Mutating a nanobody against an IS1595 family transposase

The target is an IS1595 family transposase from the Spiroplasma endosymbiont of Notiophilus biguttatus, possibly just one domain of it. Every structure and effect on binding described here is computed, so each is a plausible estimate and none is a measurement.

Target sequence: MNILDIINKFPNQESCIKFLEEIRWNNKPKCLFCFSEKVNSVLKESRYKCKKCHKFFSVTAQTIFHHTRVPLQKWFILIVLMANAKKSLSSSQASRDLNLRLATVWKMMHKIRKAMANDEIRLTA

Starting nanobody (VHH): QVQLQESGGGLVQAGGSLRLSCTTSGLISRISVMSWFRQAPGEEREFVGAILWLDDTPDYADSVKGRFTISRDNAKNTFYLQMNSLKTEDTAVYYCAALRIRILSKKPDKVYWGQGTQVTVSS

Backbone model:
Amino acid sequence: MNILDIINKFPNQESCIKFLEEIRWNNKPKCLFCFSEKVNSVLKESRYKCKKCHKFFSVTAQTIFHHTRVPLQKWFILIVLMANAKKSLSSSQASRDLNLRLATVWKMMHKIRKAMANDEIRLTA
Amino acid sequence: QVQLQESGGGLVQAGGSLRLSCTTSGLISRISVMSWFRQAPGEEREFVGAILWLDDTPDYADSVKGRFTISRDNAKNTFYLQMNSLKTEDTAVYYCAALRIRILSKKPDKVYWGQGTQVTVSS
């Protein structure tokens, strides 16, 4: 999978969220805290409220995307760039390619490296 | 797979302290969240607290905030629940749970459970 494939498949934030919802819980969310299936979608906020424990959560909760202000498409592109690189991808190059501050990209790349060490990345397949 | 074993439970007087341990084995690097739950007799299992493995961000149930602390020791593959100022209503079987978030592998979340350890707080 290359960058053009990501842009075509995930043109906006909504499409990225829909993809994560499908992957993470097949559009059948459970509370991440008490595991109750009794959850309400919070209209226009892309998150859920548990009817049992009253906590809020989203499809990105407790993932590397948690509380990110960076569009998910840029995260997907960075993951693909890092997964496809035959040599180390520089933070400076990724900063320019994604139009993000260097410090932001450095933190994102660090989180992605940690996630890669913990699990396989399948977004590129 | 991930295997979990709790220890450190027992009988303690109200106002006392106890530290529970959860020893993890198997694919520990694949754990995304470590959590504690408890279940009192005749009640449903209740969330106690969690810590996100990647950045150590804790989250606690309101009923235990300020009294309980979650920590870990990566060298010992051990996850702790420090319980202070214990009350009789804290009496329960305590379970550790490991949540493996596999979203980057295009798979649903997976939860692994320990067998539980009894905590009894007497007045």

Residues are numbered sequentially along each chain, without an antibody numbering scheme. The starting design leans heavily on CDR3. Its I101 and I103 cover a patch formed by target L20, I23, R24, Q62 and T63, and its D109 makes a salt bridge with target R24. Binder L104 and K106 rest on hydrophobic side chains, and both hydrogen-bond to the backbone of target R122.

Elsewhere, framework residues F37, F47 and W113 gather around target F33 and F35, while binder R30 and E44 form salt bridges with target D119 and K52, respectively. This design is the first running best.

1. What happens when L99->Y puts an aromatic ring into the binder's CDR3? Prediction: The modelled interface deteriorates sharply. L99 only grazes target Q62, and the tyrosine mutant cannot be placed reliably on the target. So light a contact does not explain the loss, though the larger side chain may lack room.

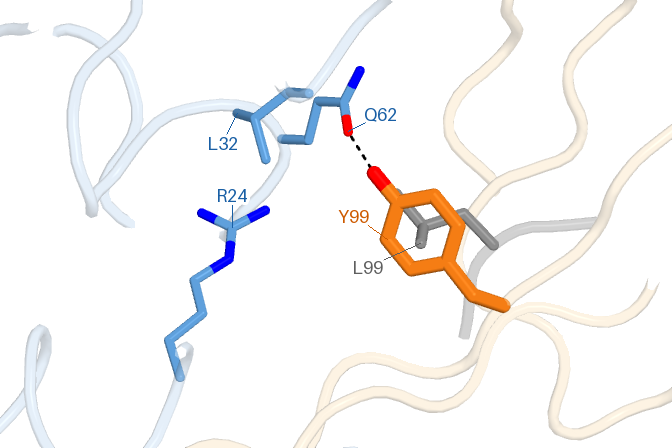
L99->Y is shown with the old side chain in gray, the new one in orange, and target R24, L32 and Q62 in blue. In every panel, a dashed line is a polar contact in that particular model; only those that persist from model to model count as bonds in the text.

2. How does the design respond to I103->V, which shortens a CDR3 side chain by one carbon? Prediction: Predicted affinity falls. I103 nestles against target L20, I23, R24 and T63, whereas valine yields no dependable pose. The full reach of isoleucine is probably needed to fill this largely helical patch.

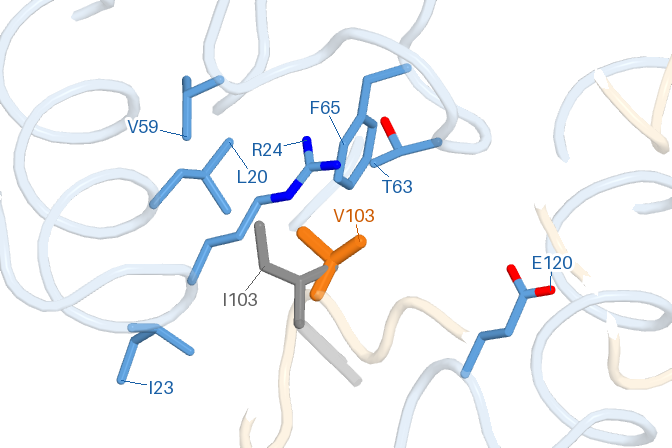
I103->V appears among target residues including L20, I23, R24 and T63.

3. What follows from D109->T, an exchange of acid for alcohol in CDR3? Prediction: The modelled interface deteriorates. D109 lies against target R24 and forms a salt bridge with it. The mutant's placement is uncertain, but threonine has no negative charge to offer the arginine, which is a likely reason for the decline.

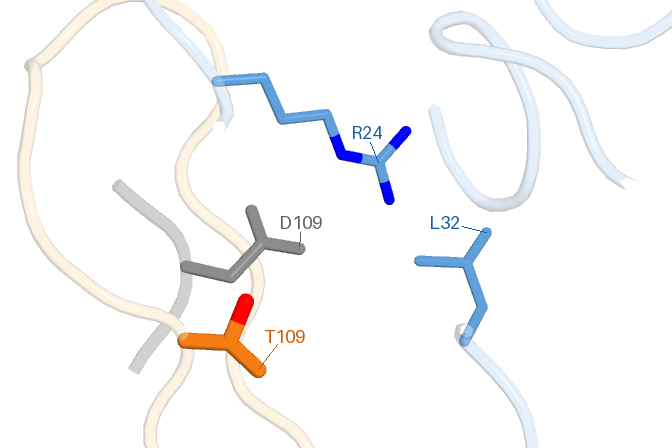
D109->T is drawn beside target R24 and L32.

4. Does R102->Y, also in CDR3, alter the fit? Prediction: Predicted affinity holds about level, and the starting design remains the running best. R102 has no stable partner on the target, while tyrosine brushes target D119 and E120 and the pose moves. Binder R30 and R100 gain hydrogen bonds to target N118, and binder S32 gains one to target E120, but binder I103 loses its packing on target L20, I23 and R24. The gains and losses appear to cancel.

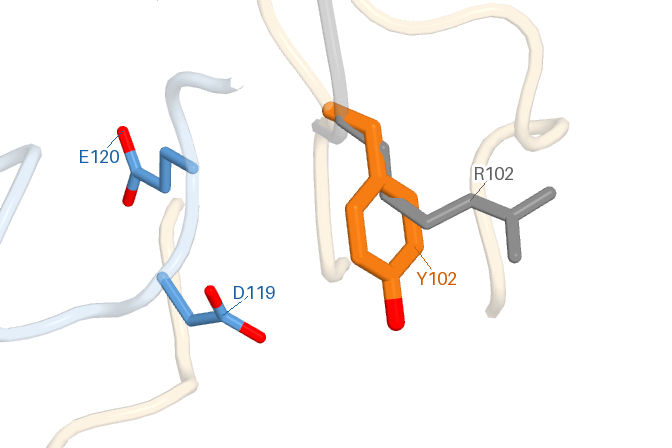
R102->Y is shown with target D119 and E120.

5. What does K106->P do in the CDR3 loop? Prediction: There is a fall in predicted affinity. K106 lies along target I23, R122 and L123 and hydrogen-bonds to the R122 backbone. No clear arrangement emerges with proline. It lacks lysine's reach and hydrogen-bond donors and also restricts the backbone, any of which could account for the result.

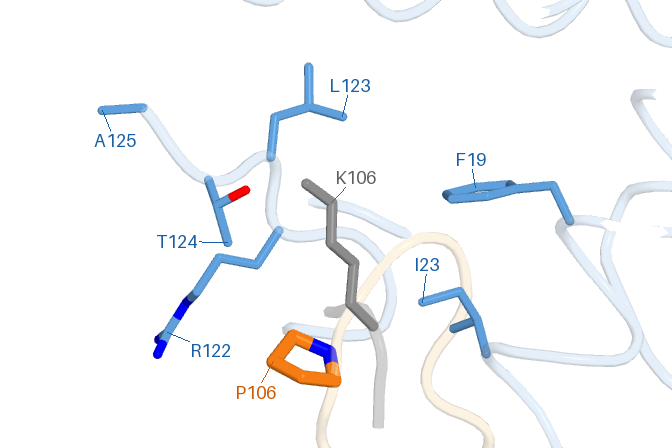
K106->P appears near target residues including I23, R122 and L123.

6. How does a hydrophobic side chain fare in the binder mutation D109->L? Prediction: Predicted affinity falls steeply. Leucine cannot reproduce the salt bridge from D109 to target R24, and the mutant has no trustworthy pose. Together with the threonine result, this suggests that the negative charge matters, since neither a polar nor a hydrophobic neutral residue stands in for it.

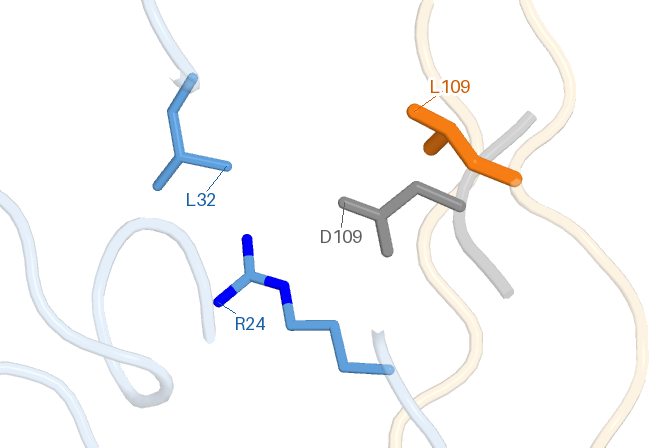
D109->L is shown next to target R24 and L32.

7. What comes of exchanging one positive residue for another with R102->K in the binder? Prediction: The modelled interface deteriorates. The arginine has no lasting contact to lose and the lysine mutant cannot be positioned with confidence, so the contacts give no explanation. Positive charge alone does not seem to be what this position needs.

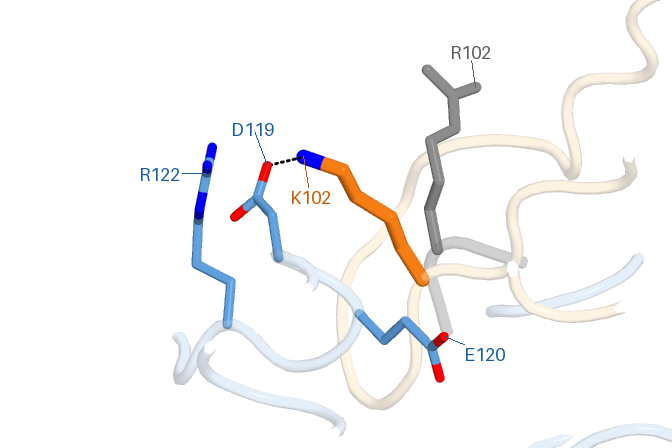
R102->K is drawn with target D119, E120 and R122.

8. What if the same binder position takes a small amide, R102->N? Prediction: Predicted affinity falls. Again no steady contact is removed, and the mutant's pose is unresolved. Since tyrosine is tolerated while lysine and asparagine are not, a large side chain with a flat end may help shape the loop, but that is conjecture.

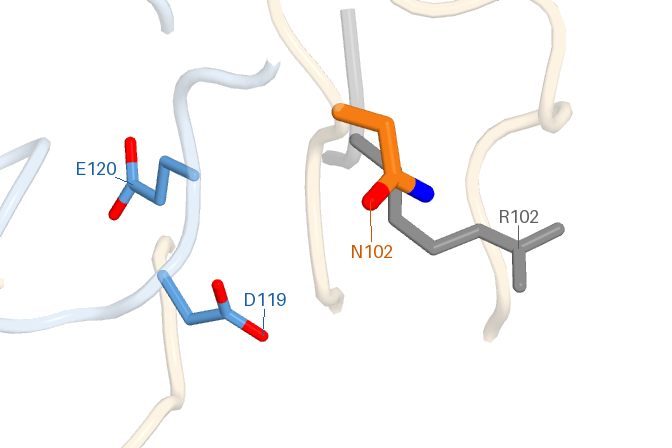
R102->N appears alongside target D119 and E120.

9. What is the effect of reversing a CDR3 charge with K106->E? Prediction: The modelled interface deteriorates severely. Lysine packs against target I23, R122 and L123 and bonds to the R122 backbone, while glutamate leaves the complex ill defined. Target R122 might look like a partner for an acid, but target D119 and E120 are close in sequence and could repel one. As with proline, losing the long lysine side chain may also matter.

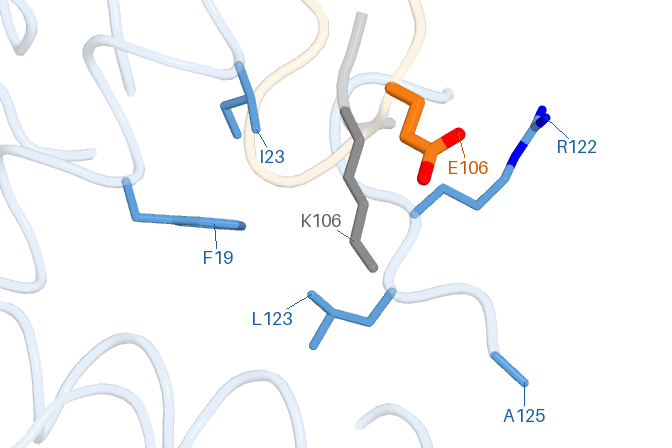
K106->E is shown with target residues including I23, R122 and L123.

10. How does S32->N in CDR1 affect the complex? Prediction: The modelled interface improves, and this mutant becomes the running best. Binder S32 makes no consistent contact, but asparagine hydrogen-bonds to the backbone of target Q62, presumably because its amide reaches farther. Other contacts appear too: binder S35 bonds to the backbone of target F33, binder L54 settles against target H66, and binder D55 bonds to target Q62. The benefit may therefore extend well beyond the mutated residue.

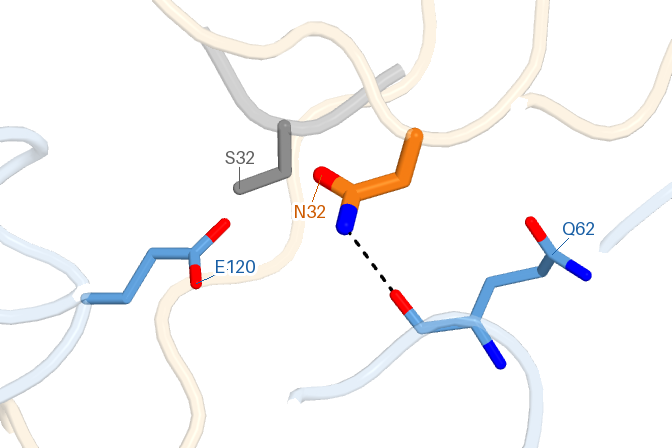
S32->N is drawn with target Q62 and E120.

11. With S32->N carried forward, what does the binder mutation L99->Y do? Prediction: Predicted affinity falls far below that of the running best. L99 now sits against target L32 and F35, a hydrophobic surface well suited to leucine. Tyrosine gives no reliable pose, possibly because its ring and hydroxyl cannot be accommodated there.

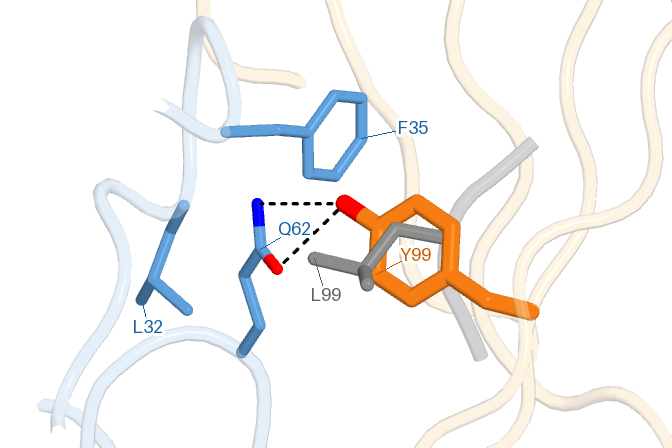
L99->Y appears with target L32, F35 and Q62.

12. How does the binder fare with L99->F, which supplies the ring without the hydroxyl? Prediction: A large deterioration of the modelled interface follows. Leucine's fit against target L32 and F35 gives way to an uncertain placement. Because phenylalanine and tyrosine both do badly, the bulk or rigid shape of the ring is a likelier cause than the hydroxyl.

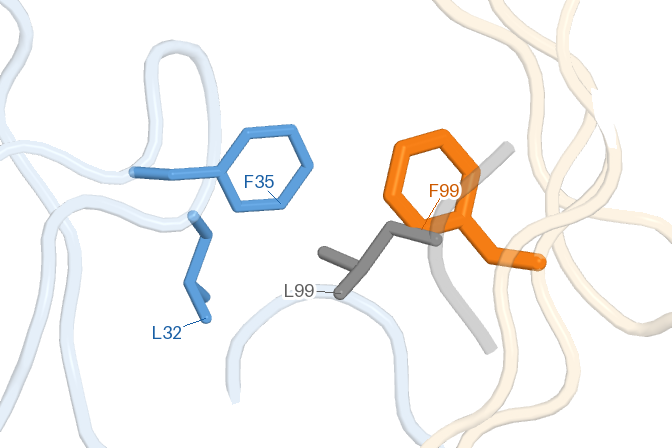
L99->F is shown beside target L32 and F35.

13. What results when I101->N makes a CDR3 position polar? Prediction: Predicted affinity falls sharply. In the running best, I101 presses against target R24, Q62 and T63, and with asparagine no convincing pose is found. Those target residues are polar, but their side chains have carbon-rich stretches that isoleucine probably covers better than an amide can.

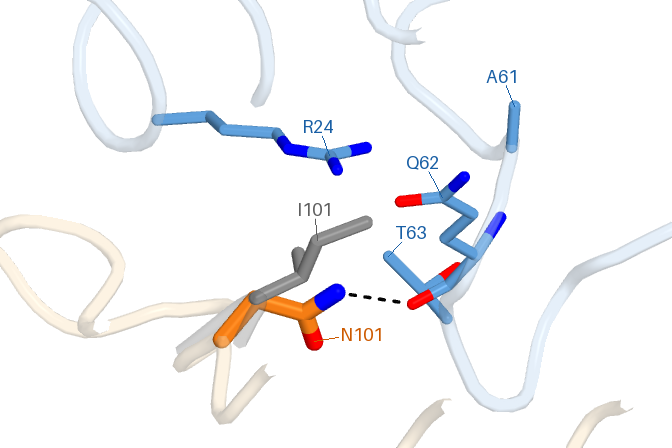
I101->N is drawn among target R24, A61, Q62 and T63.

14. What does D55->E, which lengthens a CDR2 acid by one carbon, bring about? Prediction: Predicted affinity rises greatly, and the mutation joins S32->N in the running best. D55 hydrogen-bonds to target Q62 and H66, whereas glutamate only skims target Q62, H66 and H67. These lighter contacts do not explain the gain. One possibility is that the more flexible side chain lets the rest of CDR2 settle more comfortably.

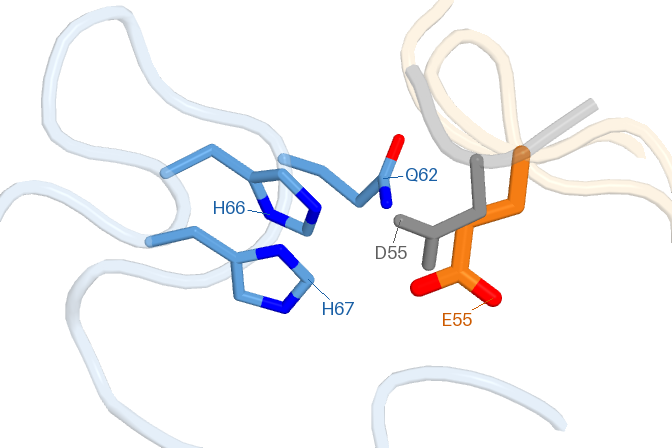
D55->E appears near target Q62, H66 and H67.

15. In a binder carrying S32->N/D55->E, how does L99->Y turn out? Prediction: Once more the modelled interface deteriorates badly. L99 still rests on target L32 and F35, and the tyrosine mutant has no well-defined position. The same outcome in three backgrounds suggests a constraint at this site that the CDR1 and CDR2 mutations do not relieve.

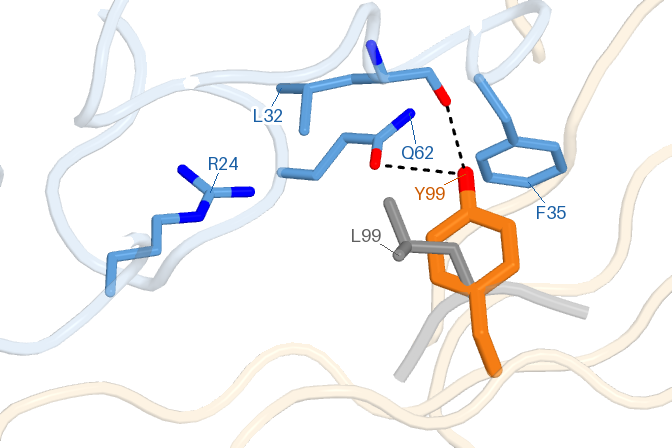
L99->Y is shown with target R24, L32, F35 and Q62.

16. What happens when A50->L enlarges a small CDR2 residue? Prediction: The fall in predicted affinity is large. A50 makes only glancing contact with target F33, and the leucine mutant cannot be seated with any certainty. In the running best, binder F47, L52 and D59 already lie against that ring, so leucine may crowd an occupied space.

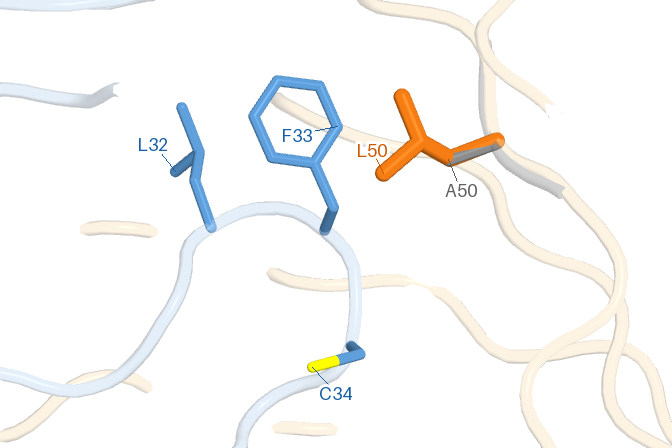
A50->L is laid onto the earlier design's pose, with target L32, F33 and C34 drawn.

The best design overall carries S32->N/D55->E. Its predicted affinity is far above that of the starting design, and its interface is modelled with confidence.

Final nanobody: QVQLQESGGGLVQAGGSLRLSCTTSGLISRINVMSWFRQAPGEEREFVGAILWLEDTPDYADSVKGRFTISRDNAKNTFYLQMNSLKTEDTAVYYCAALRIRILSKKPDKVYWGQGTQVTVSS

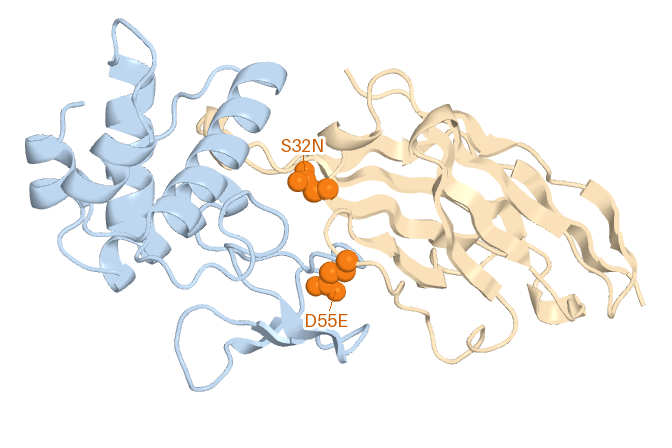
The whole final complex is shown with the target in pale blue, the binder in pale orange and the side chains of S32->N/D55->E as orange spheres.

Against this target, the predictions favor a CDR3 with closely fitted aliphatic side chains: L99 on target L32 and F35, I101 on target R24 and T63, and I103 on target L20, R24 and T63. They also favor aspartate at binder position 109, paired with target R24, and lysine at 106, lying against target I23. Binder L104 packs against target F65 and I121 and bonds to the R122 backbone, while the framework aromatics F37, F47 and W113 cover target F33 to F35, although no mutant tests these residues.

Near target Q62 and H66, the predictions prefer asparagine at binder position 32, where it reaches the target backbone, and glutamate over aspartate at 55. In the binder they disfavor aromatic rings at 99, leucine at 50, asparagine at 101, valine at 103, proline or glutamate at 106, and neutral replacements at 109. Position 102 accepts arginine or tyrosine but does worse with lysine or asparagine, so even a residue with little target contact should not be assumed free to change.